# Reshaping a nanobody against a peptidyl-prolyl isomerase

The target was a peptidyl-prolyl cis-trans isomerase from the Patescibacteria group, possibly one domain of a larger protein. All structures and effects on binding were computed with a model, not measured.

Target sequence: MPTVTDLQITDEIIGTGAAAVAGDKVTVQYVGSLTDGTVFDASASHSADGFTFNLGKGEVIQGWDQGVAGMKEGGKRRLVIPASLAYGDRAVGNVIPANSTLIFEVELVKVQK

Starting nanobody: QVQLVESGGGLVQPGGSLRLSCVDSRSISGYFLMNWYRQAPGKERELVAALFSIGITSYADSVKGRFTISRDNAKNTVYLQMRDLKPEDTAVYYCNLEDLLRYRPSPWGQGTQVTVSS

Modelled complex:
Amino acid sequence: MPTVTDLQITDEIIGTGAAAVAGDKVTVQYVGSLTDGTVFDASASHSADGFTFNLGKGEVIQGWDQGVAGMKEGGKRRLVIPASLAYGDRAVGNVIPANSTLIFEVELVKVQK
Amino acid sequence: QVQLVESGGGLVQPGGSLRLSCVDSRSISGYFLMNWYRQAPGKERELVAALFSIGITSYADSVKGRFTISRDNAKNTVYLQMRDLKPEDTAVYYCNLEDLLRYRPSPWGQGTQVTVSS
């Protein structure tokens, strides 16, 4: 895969529910992988209820704050996140190399105001 | 107060085995990455083993095939099983837990001393 420099967003399913905006509390299901297909994280490994965070507050990597904004409940996105919006030049646990592009499949389960 | 408590260290002869434990009063299932580090006197703390919540493990080259990281979520415990210990494994061993998406690292504990000497 060529070097990715910008966040790439592909809507796989457009949701029919509430739109997520900065300030909302959101719950997502996700799978995170490297460009070679190695899965390094998944919400199911933590909780069947998904992963909940406050959108737009810097609580998560920047690519998520940018990529989840504007999703509607029930929607699903593929996010291709350059290292600058993720872990930068930090290698993580000798599994995620420095300067890695991350790919997330994200489903928005719930939006709370 | 959050407290990581490492235990299981001790004095062992070369070729021996030890199992280290790391207990956290909070649930470890909320962390994406569980690590063991070690620090010998006068040296920098180095990553020894990592376990991702999805089950991926990685090890420093110096310990591959000899050390195994694992966890028991019901006991809120992370383990480091050490086999075929060598004098160069002598160090204070620390566990550390990370939340990669939320940036919520845990503080360091006191560690547990492993001494390998003939």

Residues are numbered sequentially along each chain, without an antibody numbering scheme.

The starting nanobody engaged the target with all three CDRs. CDR1 lay against target H46, while CDR2 covered the target's V39 to A42 stretch and the loop bearing G93 and V95. CDR3 reached a largely aromatic pocket lined by target Y30, F51, I61, W64 and F104. Each round tested a replacement in the best nanobody so far, called the parent.

## Round 1: F32G

F32, in CDR1, rested against target D41, H46 and F51. The F32G variant was predicted to bind far better and became the parent.

Glycine only grazed D41 and H46, but binder L33 now met target G93, and binder L100 and Y103 reached target D41 and Y87, respectively. Binder L100 and L101 lost touch with target V92 and I61. Removing the ring may have let the loops settle more comfortably.

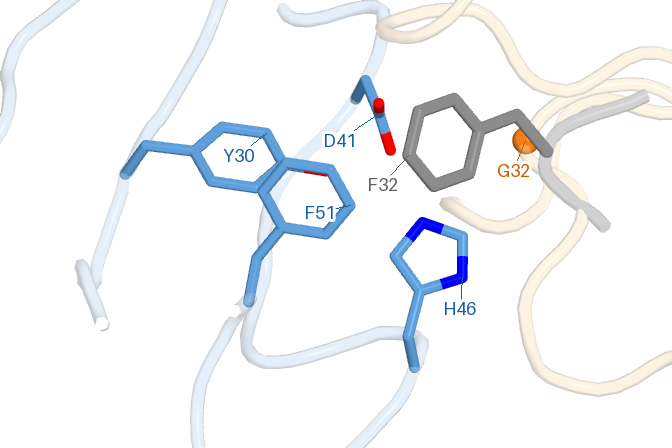
F32G is shown with target Y30, D41, H46 and F51, with the old side chain gray, the new one orange and target residues blue. Each close-up shows one of several predicted models, with close polar atoms joined by dashes; the description keeps to bonds found in a majority of the models.

## Round 2: G32A

The new G32 made only glancing contact with target D41 and H46. Carrying G32A, the binder was impaired in modelled binding, so glycine stayed.

Alanine touched the same residues just as lightly, while binder L33 and L100 lost their recent contacts and binder R102 lost a salt bridge to target E59. Perhaps even a methyl group was too much, or the loop needed glycine's backbone freedom.

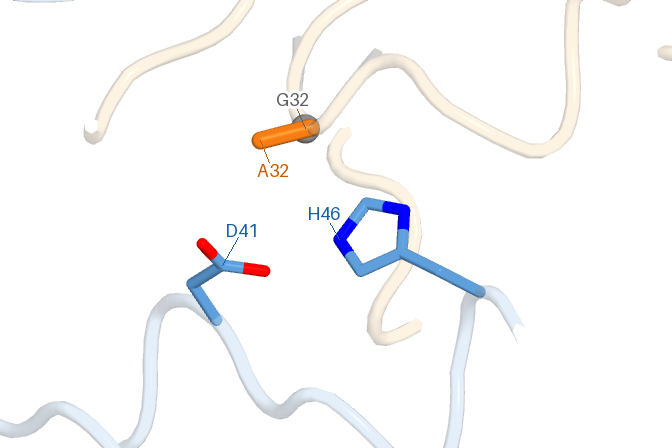
G32A is shown beside target D41 and H46.

## Round 3: R102L

In CDR3, R102 lay on target F51, hydrogen-bonded to the T52 backbone and paired with E59. The predicted affinity of R102L came out behind the parent's.

Leucine packed against F51 and E59 but could make neither polar interaction, a likely cost. Neighboring binder Y103 also traded target Y87 and R90 for E59 and V60.

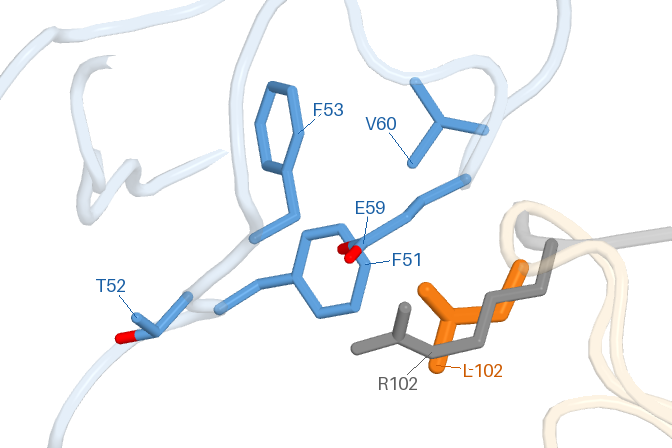
R102L is shown with target F51, T52, F53, E59 and V60.

## Round 4: G32R

G32, barely in reach of target D41 and H46, was next replaced with arginine. The computed result was a loss in binding relative to the parent.

Arginine formed a salt bridge with D41, hydrogen-bonded to target Y30 and packed on H46 and F51. Yet the contacts that binder L33, L100 and Y103 had gained with glycine disappeared. Attractive local chemistry apparently could not repay the disturbance elsewhere.

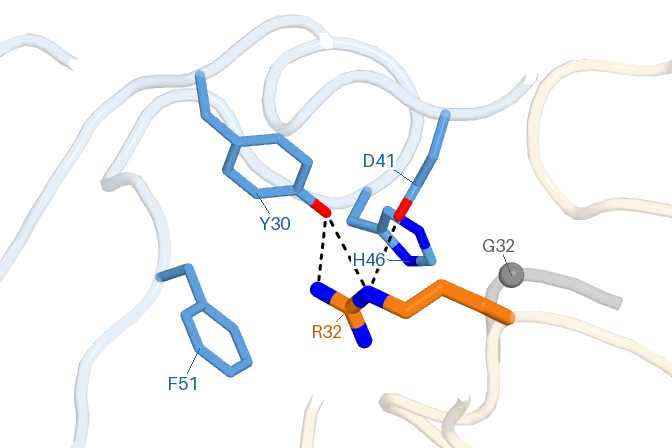
G32R is shown among target Y30, D41, H46 and F51.

## Round 5: L101W

L101, in CDR3, sat among target Y30, F51, W64 and F104, with a backbone hydrogen bond to I61. The L101W variant was expected to bind far worse.

Tryptophan touched target H46 but no longer F104, and binder R102 lost its bonds to T52 and E59. The indole was probably too large to seat without displacing the loop.

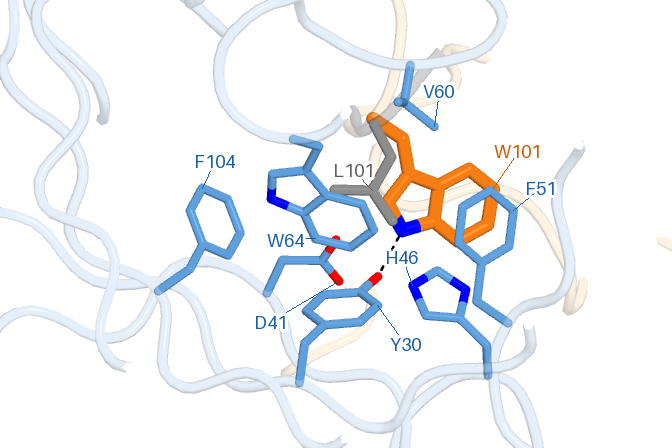
L101W is shown with target Y30, D41, H46, F51, V60, W64 and F104.

## Round 6: I56V

I56, in CDR2, leaned on target V95. With I56V, predicted binding was weaker than the parent's.

Valine still touched V95, and binder S53 gained a hydrogen bond to target D41, so the contacts did not explain the loss. The shorter side chain may have buried less surface.

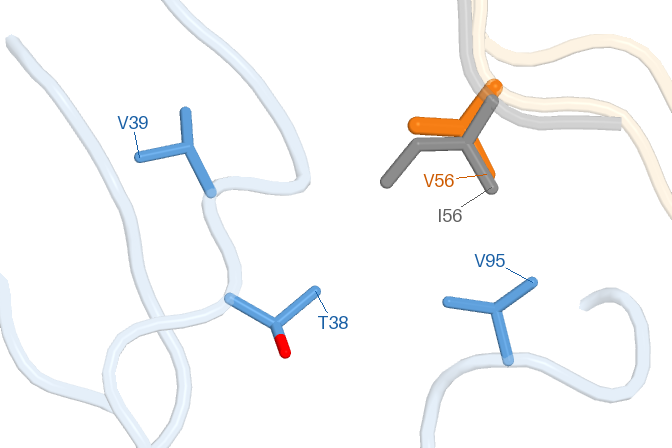
I56V is shown near target T38, V39 and V95.

## Round 7: Y103E

Y103, in CDR3, packed against target Y87 and R90. The computed affinity of Y103E came out about even, and the parent was kept.

Glutamate lay instead along target E59, V60 and I61, bonding backbone to backbone with E59. Binder L101 regained target I61 while binder R102 lost its salt bridge, so gains and losses may have cancelled.

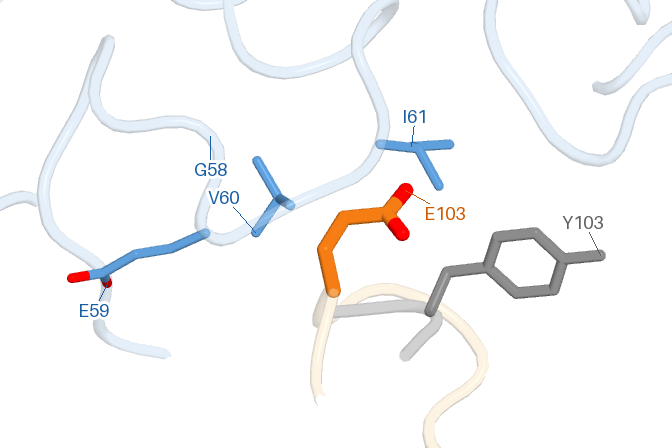
Y103E is shown with target G58 to I61, the old binder laid onto the new pose.

## Round 8: L100G

L100, also in CDR3, contacted target D41 and Y87 and hydrogen-bonded to Y87 through its backbone. For L100G, the prediction was a large loss in binding.

The model could not place this variant reliably, so its contacts were unknown. Glycine may have both removed hydrophobic packing and loosened the loop.

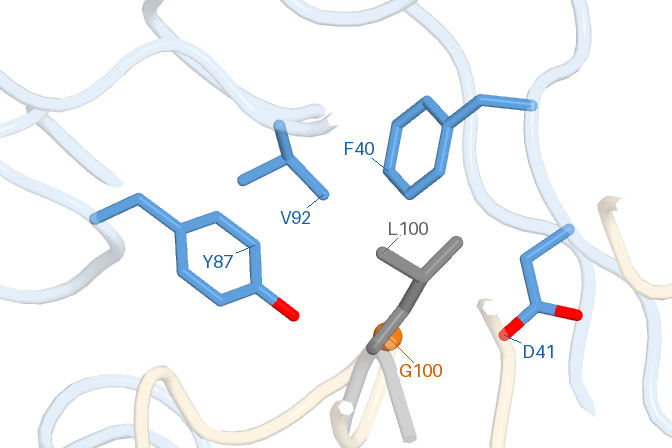
L100G is shown with target F40, D41, Y87 and V92.

## Round 9: L101S

L101, in the pocket of target Y30, F51, W64 and F104, was changed to serine. The L101S variant was predicted to bind worse than the parent.

Serine hydrogen-bonded to Y30 and kept F51, W64 and the backbone bond to I61, but fell short of F104. A small polar group was probably a poor filling for this greasy space.

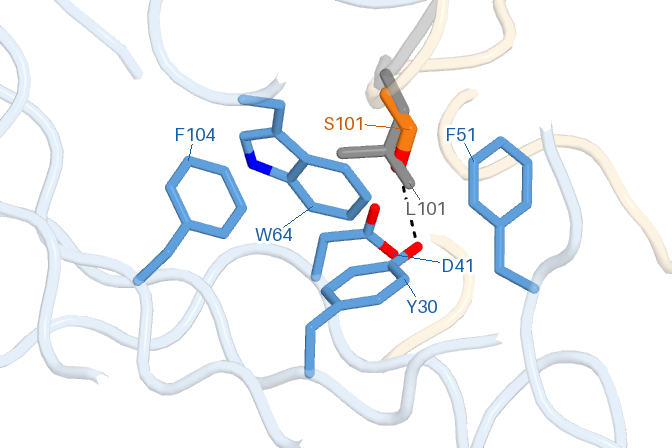
L101S is shown among target Y30, D41, F51, W64 and F104.

## Round 10: Y103L

Y103, resting on target Y87 and R90, was replaced with leucine. Modelled binding was essentially unchanged, and tyrosine stayed.

Leucine reproduced glutamate's contacts with target E59, V60 and I61, and binder R102 again lost its salt bridge. Such different residues behaving alike suggested that side-chain identity mattered little here.

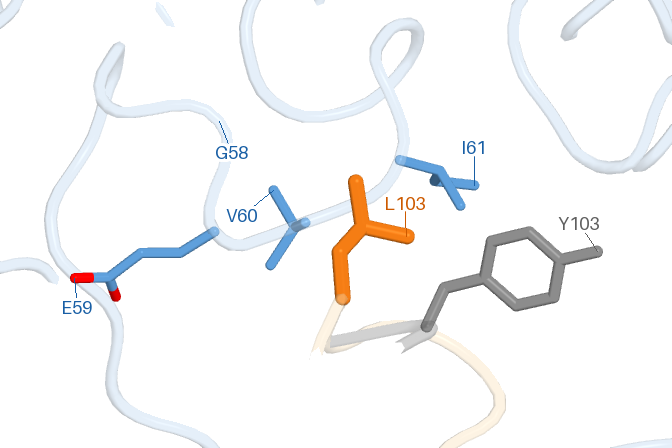
Y103L is shown with target G58 to I61, the old binder superimposed on the new pose.

## Round 11: I54V

I54, in CDR2, covered target V39, F40 and D41. The predicted affinity of I54V came out ahead, making it the new parent alongside F32G.

Valine touched the same residues, so the contacts offered no explanation. One possibility was that the smaller side chain fitted more easily against this stretch.

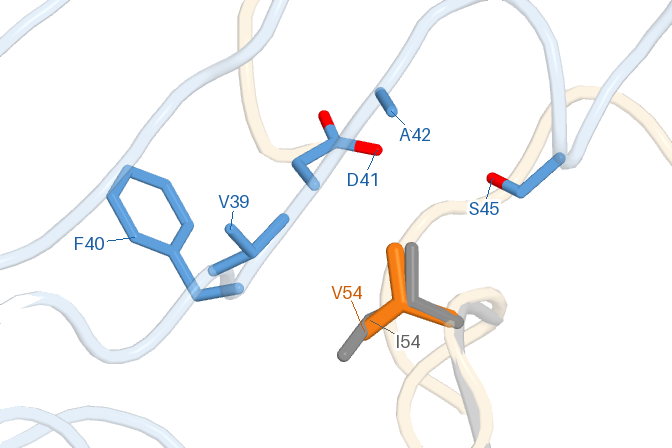
I54V is shown against target V39, F40, D41, A42 and S45.

## Round 12: R102N

R102 still engaged target F51, the T52 backbone and E59. For R102N, the computed result was a loss of binding.

Asparagine merely brushed target E59 and V60, and binder L33 left target G93. Taken with leucine, this suggested that arginine's combination of reach and polar bonding mattered.

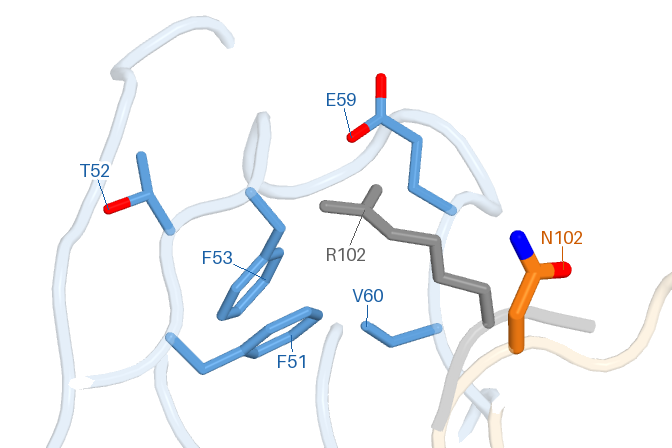
R102N is shown with target F51, T52, F53, E59 and V60.

## Round 13: S53A

S53, in CDR2, hydrogen-bonded to S45 in a target helix. The S53A variant was expected to bind about equally well and was not adopted.

Alanine lost that bond and only skimmed target S45 and H46. The hydroxyl seemed to add little, perhaps because water could satisfy these groups equally well.

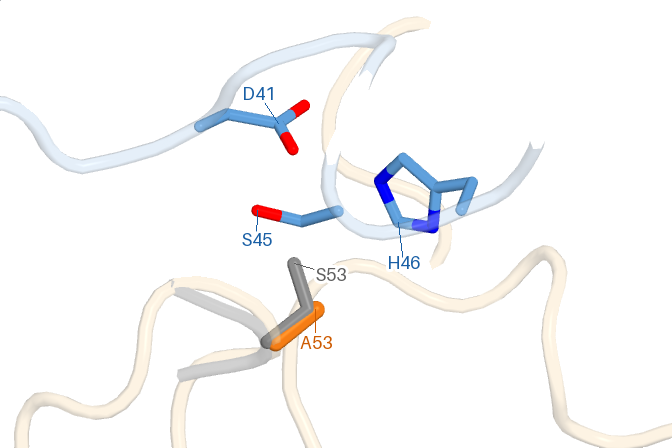
S53A is shown beside target D41, S45 and H46.

## Round 14: Y103K

In this parent, Y103 made only faint contact with target A86. Carrying Y103K, the binder was about unchanged in predicted binding, so the parent stood.

Lysine packed on target V60 and made the same backbone bond to E59 as glutamate and leucine. That bond needs no particular side chain, which may explain why either charge was tolerated.

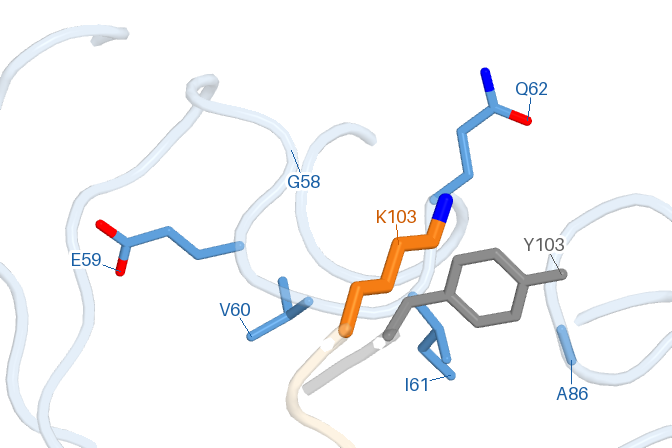
Y103K is shown with target G58 to Q62 and A86.

## Round 15: E98P

E98, in CDR3, formed a salt bridge with target R90. The modelled affinity of E98P came out far behind the parent's.

Proline held no lasting contact with the target. The lost charge pair was a likely cause, although proline also restricts the backbone, and the two effects could not be separated.

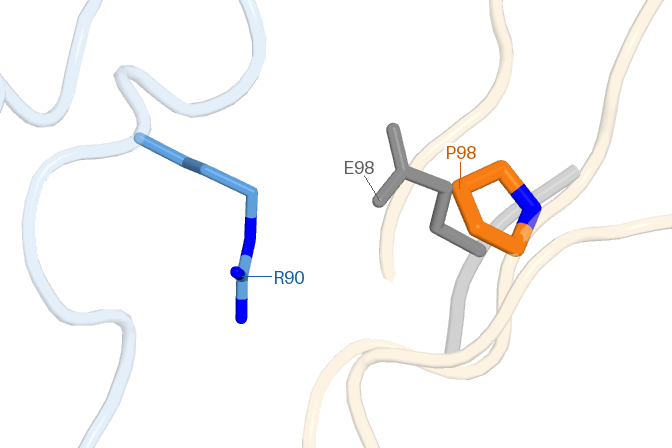
E98P is shown near target R90.

## Round 16: L101I

L101, still among target Y30, F51, W64 and F104, was exchanged for its isomer. For L101I, the prediction was a gain in binding, and it joined F32G and I54V in the parent.

Isoleucine kept those contacts and the backbone bond to I61 while adding target V60. Binder Y103 also gained a hydrogen bond to target R90. The same volume, branched differently, probably matched the pocket better.

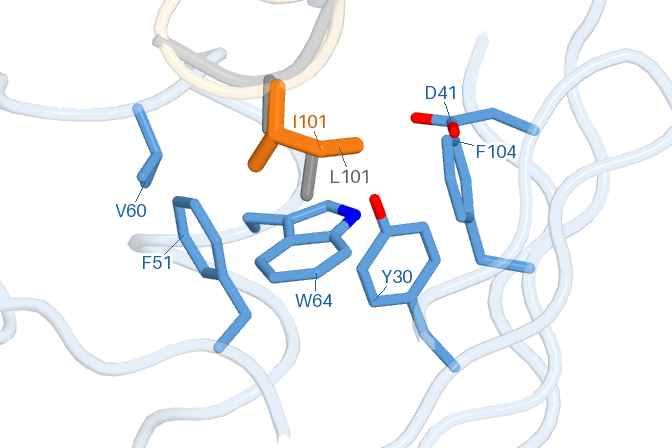
L101I is shown among target Y30, D41, F51, V60, W64 and F104.

## Round 17: G32R

G32 still barely met target D41 and H46 when arginine was tried in the updated parent. This G32R variant was predicted to bind worse.

Arginine again bonded to target D41 and Y30, but binder L33, L100 and I101 lost target G93, D41 and Y30, respectively. It seemed to compete with CDR3 for the same surface.

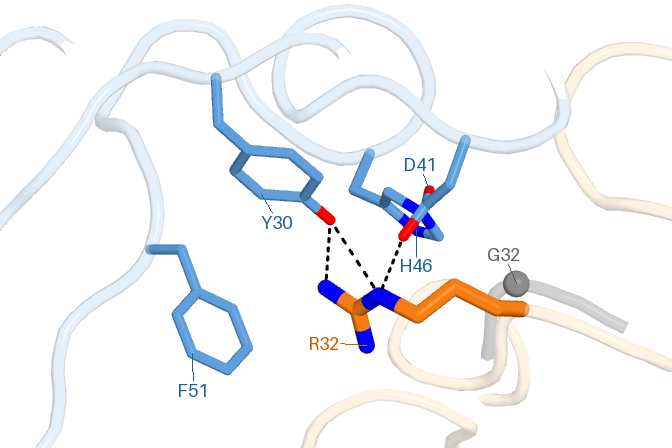
G32R is shown in the updated parent with target Y30, D41, H46 and F51.

## Round 18: I56W

I56, still against target V95, was replaced with tryptophan. Computed binding was impaired, and isoleucine stayed.

Tryptophan left V95 to pack on target T38 and hydrogen-bond to the V39 backbone. Binder L47 and A50 lost target N94 and G93. As with valine, a poorer fit against the V95 loop may have been responsible.

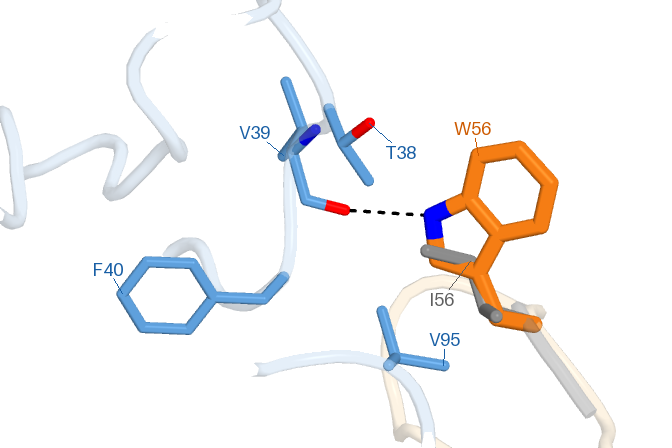
I56W is shown with target T38, V39, F40 and V95.

## The resulting design

The best design carried F32G, I54V and L101I. It was predicted to bind far better than the starting nanobody, with a confidently modelled interface.

Final nanobody: QVQLVESGGGLVQPGGSLRLSCVDSRSISGYGLMNWYRQAPGKERELVAALFSVGITSYADSVKGRFTISRDNAKNTVYLQMRDLKPEDTAVYYCNLEDLIRYRPSPWGQGTQVTVSS

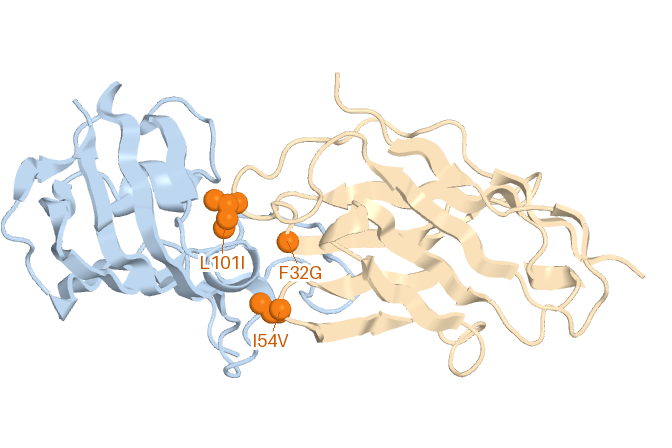
The final complex is shown with the target pale blue, the binder pale orange and the changed side chains as orange spheres.

## What this target wants from a binder

The predictions favored an interface centered on CDR3. Binder position 101 needed a medium-sized aliphatic side chain for the target's aromatic pocket, with isoleucine ahead of leucine. Around it, they favored L100 against target D41 and Y87, E98 paired with target R90, and R102 spanning target F51, T52 and E59.

Elsewhere on the binder, they favored glycine at 32, valine at 54 against target V39 to D41, and isoleucine at 56 against target V95. Position 103 tolerated varied chemistry, and 53 accepted serine or alanine.

The changes to avoid, by these predictions, were added bulk at 32, tryptophan or serine at 101, glycine at 100, proline at 98, shorter neutral residues at 102, and valine or tryptophan at 56. New hydrogen bonds and salt bridges did not pay when they came at the expense of the surrounding fit.